Tuning a nanobody against a cold-shock domain protein

The target was a cold-shock domain (CSD) protein from Actinomycetota, and the binder was a 122-residue nanobody. All structures and outcomes here come from computation, with no affinity ever measured.

Target sequence: MNGNVAEFDEAKGYGTVRTDDGRDLFFHCTRIADGSRTIAVGVNVEFEVVPGHNGRWEAIDICPC

Starting nanobody: QVQLVETGGGLVQAGGSLRLSCAASGNTFSIFLVGWYRQAPGKQRELVAAIFSEGYIYYADSVQGRFTISRDNAKNAVYLQMNSLTPEDTAVYFCNAELWGPGSSYPTEDYWGQGTQVTVSS

In silico complex, binder last:
Amino acid sequence: MNGNVAEFDEAKGYGTVRTDDGRDLFFHCTRIADGSRTIAVGVNVEFEVVPGHNGRWEAIDICPC
Amino acid sequence: QVQLVETGGGLVQAGGSLRLSCAASGNTFSIFLVGWYRQAPGKQRELVAAIFSEGYIYYADSVQGRFTISRDNAKNAVYLQMNSLTPEDTAVYFCNAELWGPGSSYPTEDYWGQGTQVTVSS
Repeated sequence: MNGNVAEFDEAKGYGTVRTDDGRDLFFHCTRIADGSRTIAVGVNVEFEVVPGHNGRWEAIDICPC
Repeated sequence: QVQLVETGGGLVQAGGSLRLSCAASGNTFSIFLVGWYRQAPGKQRELVAAIFSEGYIYYADSVQGRFTISRDNAKNAVYLQMNSLTPEDTAVYFCNAELWGPGSSYPTEDYWGQGTQVTVSS
């Protein structure tokens, strides 16, 4: 799936990606594909989508492209 | 405002195939994803597969490689092709449509079909 980083709280280690059709998905910084645990807000990304522990869909394998 | 109707359930022998259909009607343009769920007797309902409005597809590990989800936008229908069925696939299968508002991280509404029984005999 394609989108961009909409929000990232580096101190808390989580954020949201926005899909191309304007919906937001939660992500944890451990799911950033390069292992850096940081990502710039506004960058274009590719990612996978999985069901999360709290009944919401989450983004994983987040890769700047 | 969305109605879902499942069809295609039935009795099949182990190793057989079934194709489920989920026909959507009403205000379908806000559907962000359609998911297939199943519930076996004495078990909790579990997600089997989902297809997102952008075409992204998710499968549960238990069905990966055996089940295929697809969509026909002209018919507002989502399909689940189930191959290599085993008795452990016996369940009531439900389709669910999740409607997400712009900028939302959660569905604002979701709708369920009535369910269709799939029974796999040995």

Residues are numbered sequentially along each chain, not by an antibody scheme. In the starting model, the nanobody's Leu33, Leu47, Ala50, Phe52, Tyr58 and Trp100 gathered around the target's Trp57. Of the three binding loops, CDR1 rested against target Asp21 and Arg23, while CDR2 covered target Met1, the acidic Asp20–Asp21 loop and the strand from Glu48 to Pro51. CDR3 ran alongside target Gly22 to Leu25 and also reached Arg56.

1. Against the starting design, Glu54 to Ile with Tyr56 to Asp was predicted to lose heavily on binding. Glu54 had hydrogen-bonded to the backbone of target Asp20, and Tyr56 to target Glu48 and the Val49 backbone. The variant could not be placed reliably. An aspartate near Glu48 may be repelled, but the two mutations were not separated.

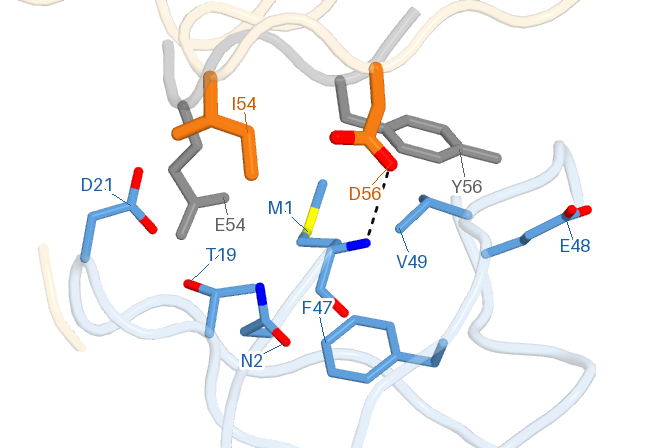
Glu54 to Ile and Tyr56 to Asp, with old side chains in gray, new ones in orange, and target residues including Met1, Asp21, Glu48 and Val49 in blue. Here and below, any dashes link polar atoms that lie close in one sampled model; the description keeps to bonds found in a majority of the models.

2. Next came Ser30 to Gly, and the computed verdict was neutral. Either residue only grazed target Arg23, so the serine side chain seemed to contribute little. The starting design stayed.

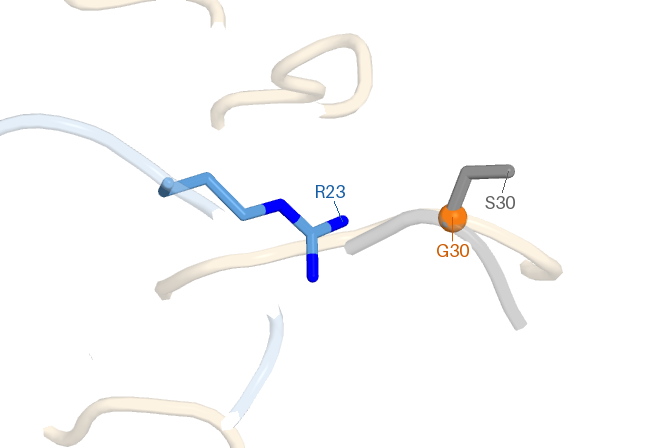
Ser30 to Gly beside target Arg23.

3. The Tyr106 to Gln variant was predicted to associate more readily, and became the best design so far. In CDR3, the tyrosine had leaned on target Arg56 and hydrogen-bonded to it, whereas glutamine made no lasting contact. The contacts do not explain this gain.

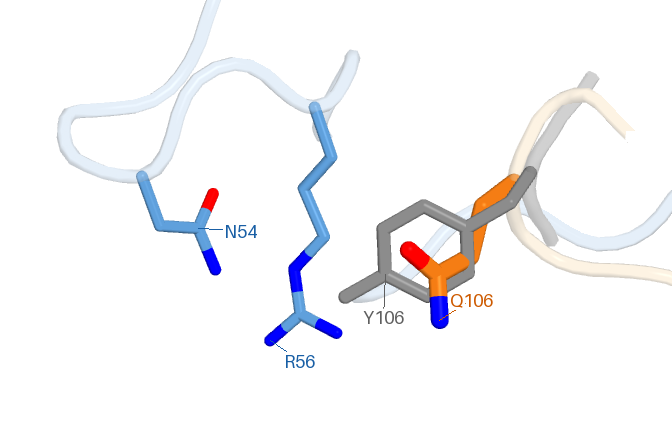
Tyr106 to Gln with target Asn54 and Arg56.

4. Changing both Gly101 and Gly103 to Tyr made the modelled hold far looser. Neither tyrosine settled on the target, and the backbone hydrogen bond from position 103 to target Gly22 disappeared. The binder's Trp100 picked up Gly22 but lost its bond to target Arg23 and its contact with Leu25 and Trp57. The loop may need glycine's flexibility at one or both sites.

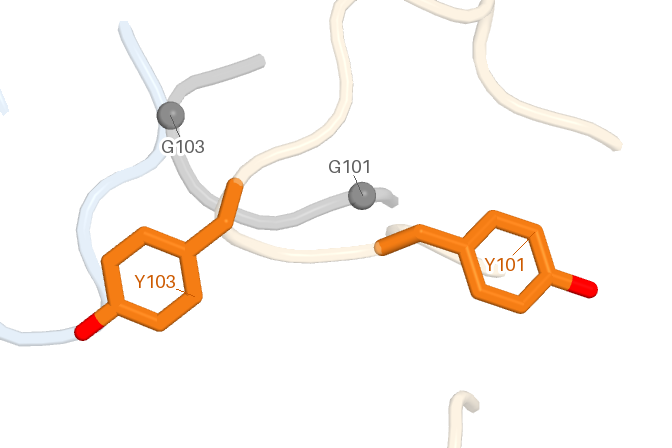
Gly101 to Tyr and Gly103 to Tyr, with the old binder laid onto the new pose.

5. The Tyr56 to Met variant was expected to bind less strongly than the best design so far. Methionine still lay against target Met1, Glu48 and Val49, but the hydrogen bonds to Glu48 and the Val49 backbone were gone. Nonpolar contact apparently did only part of tyrosine's job.

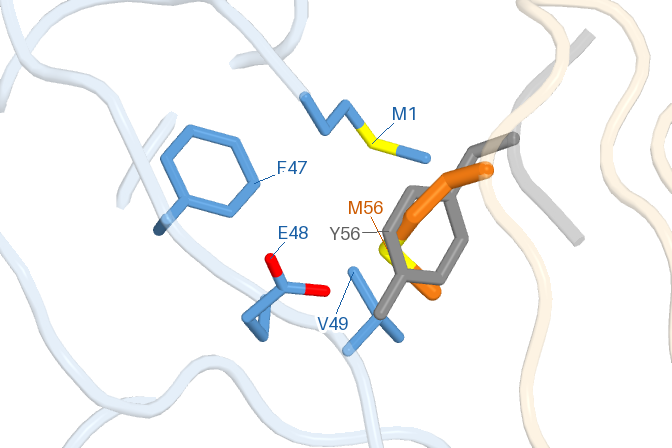
Tyr56 to Met among target Met1, Phe47, Glu48 and Val49.

6. Ser30 to Gly together with Pro102 to Met helped predicted binding, and both were carried forward. The Gly30 backbone now hydrogen-bonded to target Arg23. Where proline had only brushed target Gly22, the longer methionine lay across Gly22 and Arg23. The earlier tie for Gly30 hints that methionine mattered, though it was never tried alone.

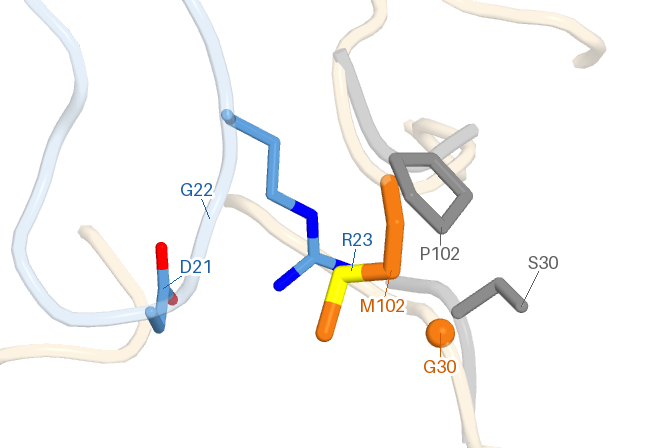
Ser30 to Gly and Pro102 to Met with target Asp21, Gly22 and Arg23.

7. Against the best design so far, Tyr56 to Ile lost badly on predicted binding. No dependable pose emerged. Like methionine, isoleucine lacks the hydroxyl to bond with target Glu48 and Val49, and its short, branched shape may also fit that strand less well.

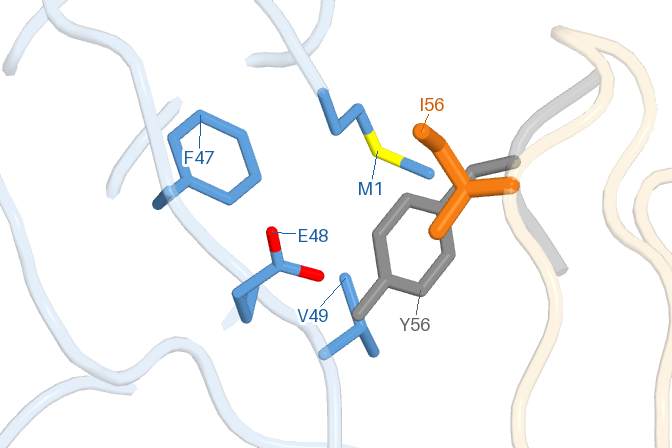
Tyr56 to Ile with target Met1, Phe47, Glu48 and Val49.

8. For Phe52 to Ile, the computed verdict was a large loss. The phenylalanine ring had bridged target Met1, Val49 and Trp57, and the variant's position was uncertain. Isoleucine is also hydrophobic, which suggests that this patch needs the ring's breadth and flatness.

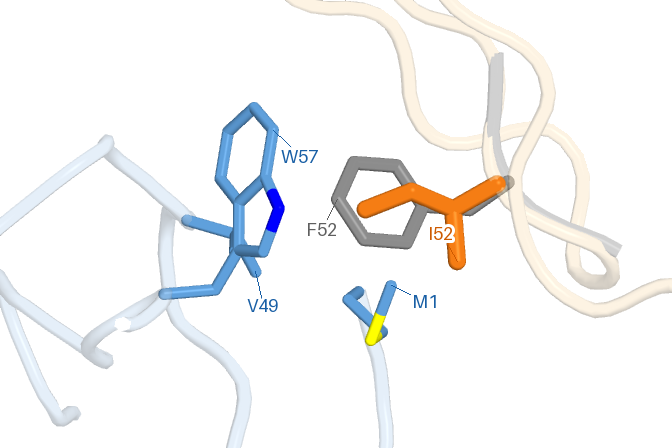
Phe52 to Ile laid onto the earlier design's pose, with target Met1, Val49 and Trp57.

9. The variant combining Leu33 to Met and Tyr58 to Ala was predicted to associate far less readily. Both original residues had touched target Trp57, and Tyr58 had also covered Val50 and Pro51. No convincing arrangement was found. Removing the ring is a plausible cause, though Met33 may have contributed.

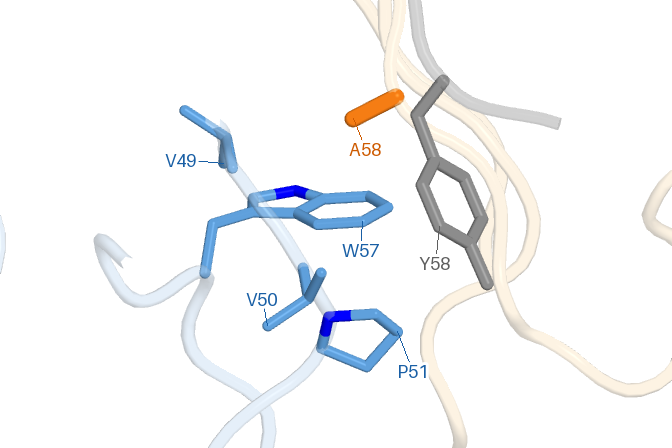
Tyr58 to Ala with target Val49, Val50, Pro51 and Trp57.

10. Changing Tyr58 to Val left the modelled hold far looser. With the binder's Leu33 intact, this mutation sufficed to leave the pose unresolved. Valine is probably too short to span target Val50, Pro51 and Trp57 as tyrosine had.

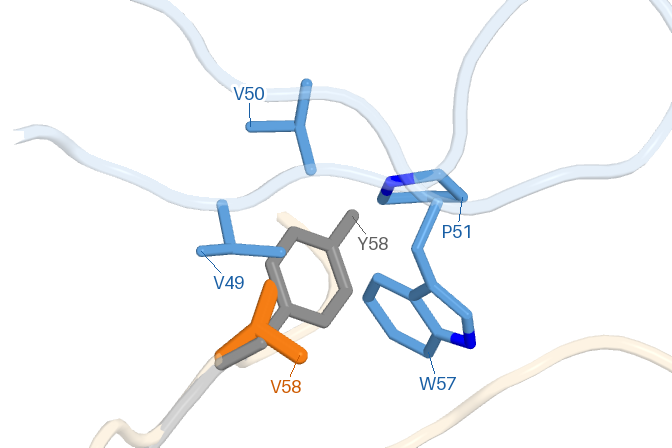
Tyr58 to Val laid onto the earlier design's pose, with target Val49, Val50, Pro51 and Trp57.

11. With Phe52 to Ala and Glu54 to Arg, the nanobody was expected to bind far less strongly. Glu54 had bonded to the backbone of target Asp20 and Asp21 despite sharing their negative charge, so arginine might seem a better match. But alanine removed the ring facing target Trp57, which could have masked any benefit. There was no trustworthy pose to inspect.

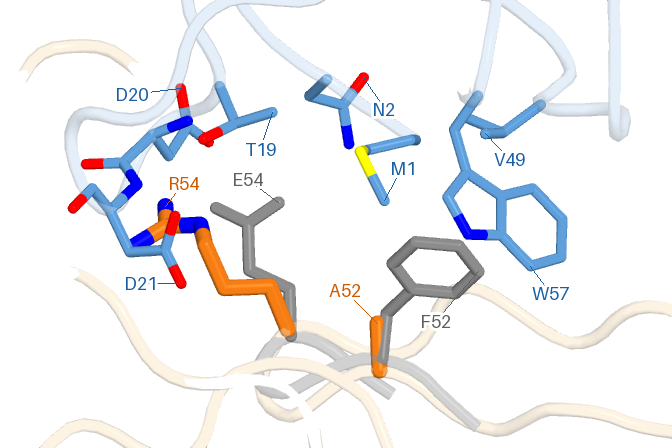
Phe52 to Ala and Glu54 to Arg laid onto the earlier design's pose, with target residues including Met1, Asp20, Asp21 and Trp57.

12. Ser104 to Lys neither helped nor hurt predicted binding appreciably, and was not kept. Both residues made the same backbone-to-backbone hydrogen bond with target Asp24, which probably explains why the side chain mattered little.

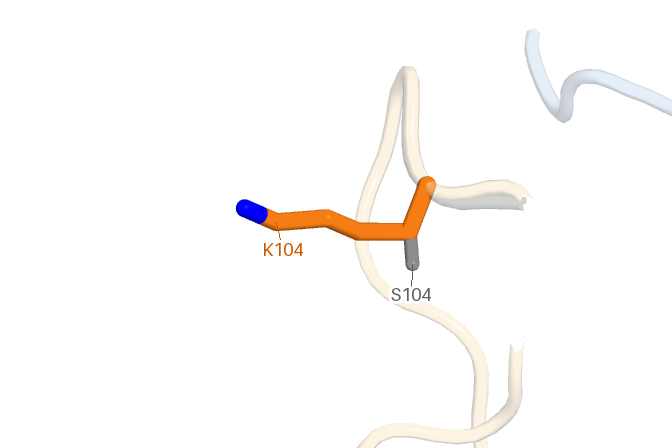
Ser104 to Lys, with no target residue near enough to draw.

13. Gly30 to Trp was predicted to lose to the best design so far by a wide margin. The backbone bond to target Arg23 survived, but the binder's Trp100 came away from target Trp57. Since serine and glycine were both tolerated, bulk here may disturb packing elsewhere.

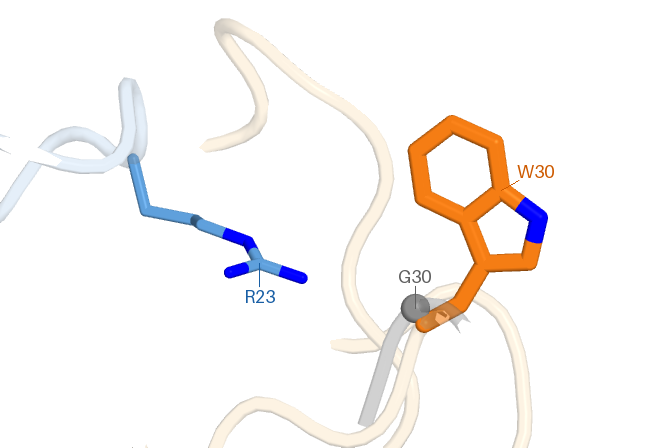
Gly30 to Trp beside target Arg23.

14. The computed verdict on Ser53 to Asp was a steep loss. Serine had hydrogen-bonded to target Asp21, while aspartate found no stable partner, plausibly because the like charges repelled. The pose shifted, breaking the Gly30 bond to target Arg23 and separating Trp100 from target Trp57 and Met102 from target Gly22.

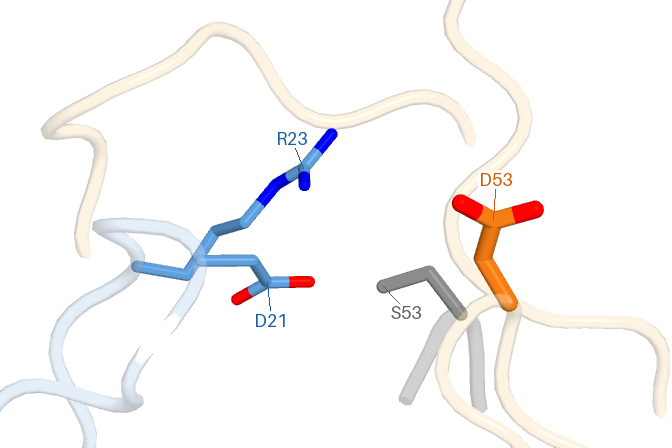
Ser53 to Asp with target Asp21 and Arg23.

15. The Trp100 to Tyr variant associated far less readily in the prediction. Tyrosine still touched target Arg23, but lost the backbone bond to it and no longer reached Leu25 or Trp57. The backbone bonds from binder Gly103 and Ser104 to target Gly22 and Asp24 went too, suggesting that the larger tryptophan ring anchored this stretch of CDR3.

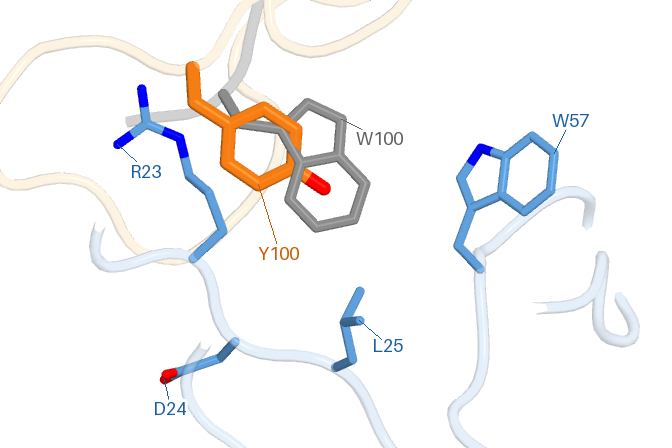
Trp100 to Tyr with target Arg23, Asp24, Leu25 and Trp57.

16. Changing Phe32 to Tyr tightened the modelled hold, and the mutation was kept. Phenylalanine had contacted target Thr19, Asp21 and Arg23, whereas tyrosine rested on Arg23 alone. Meanwhile, binder Glu54 gained a hydrogen bond to target Thr19, and Gly30 lost its bond to Arg23. A more polar ring may suit this charged edge, but the mixed contact changes offer no clear explanation.

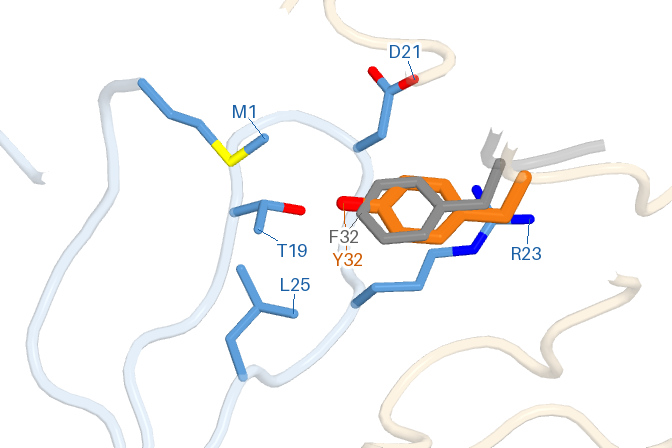
Phe32 to Tyr with target Met1, Thr19, Asp21, Arg23 and Leu25.

17. The variant carrying Phe52 to Met and Gly101 to Gln was expected to bind far less strongly. Gly101 had only skimmed target Arg23, while Phe52 had sat against target Met1, Val49 and Trp57. The complex could not be modelled with confidence, as with the other Phe52 replacements, although losing the glycine may also have hurt.

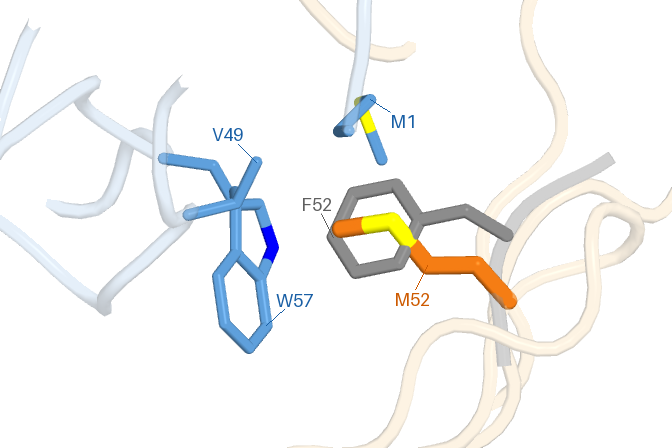
Phe52 to Met with target Met1, Val49 and Trp57.

The best design overall carried Ser30 to Gly, Phe32 to Tyr, Pro102 to Met and Tyr106 to Gln. Its predicted binding was far better than the starting design's, with moderate confidence in the modelled interface.

Final nanobody: QVQLVETGGGLVQAGGSLRLSCAASGNTFGIYLVGWYRQAPGKQRELVAAIFSEGYIYYADSVQGRFTISRDNAKNAVYLQMNSLTPEDTAVYFCNAELWGMGSSQPTEDYWGQGTQVTVSS

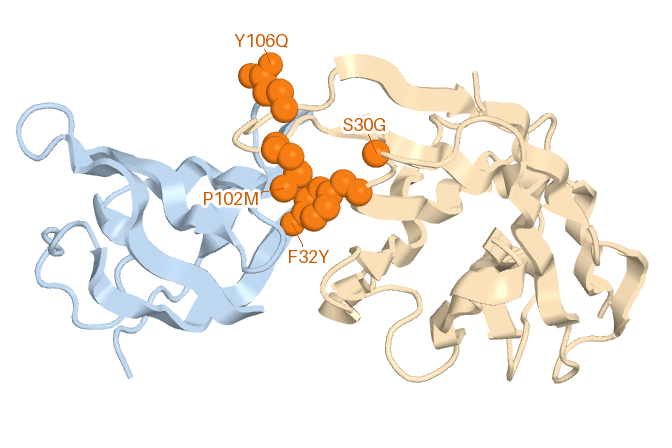
The final complex, with the target in pale blue, the binder in pale orange and the side chains that differ from the start as orange spheres.

For this target, the predictions favor a binder with large aromatic side chains around the target's Trp57 and its Glu48–Pro51 strand. That means Phe52 and Tyr58 for broad packing, Tyr56 for packing plus hydrogen bonds, and Trp100, which appears to hold the CDR3 backbone against target Gly22 to Asp24. Facing target Asp21, they favor a neutral hydrogen-bonding residue such as Ser53.

Around that core, the predictions favor a small residue at binder position 30, tyrosine at 32, methionine at 102 (seen only alongside Gly30) and glutamine over tyrosine at 106, while 104 accepts serine or lysine. They argue against shrinking the core aromatics, placing a negative charge at 53, or adding bulk at 30 or at both CDR3 glycines together.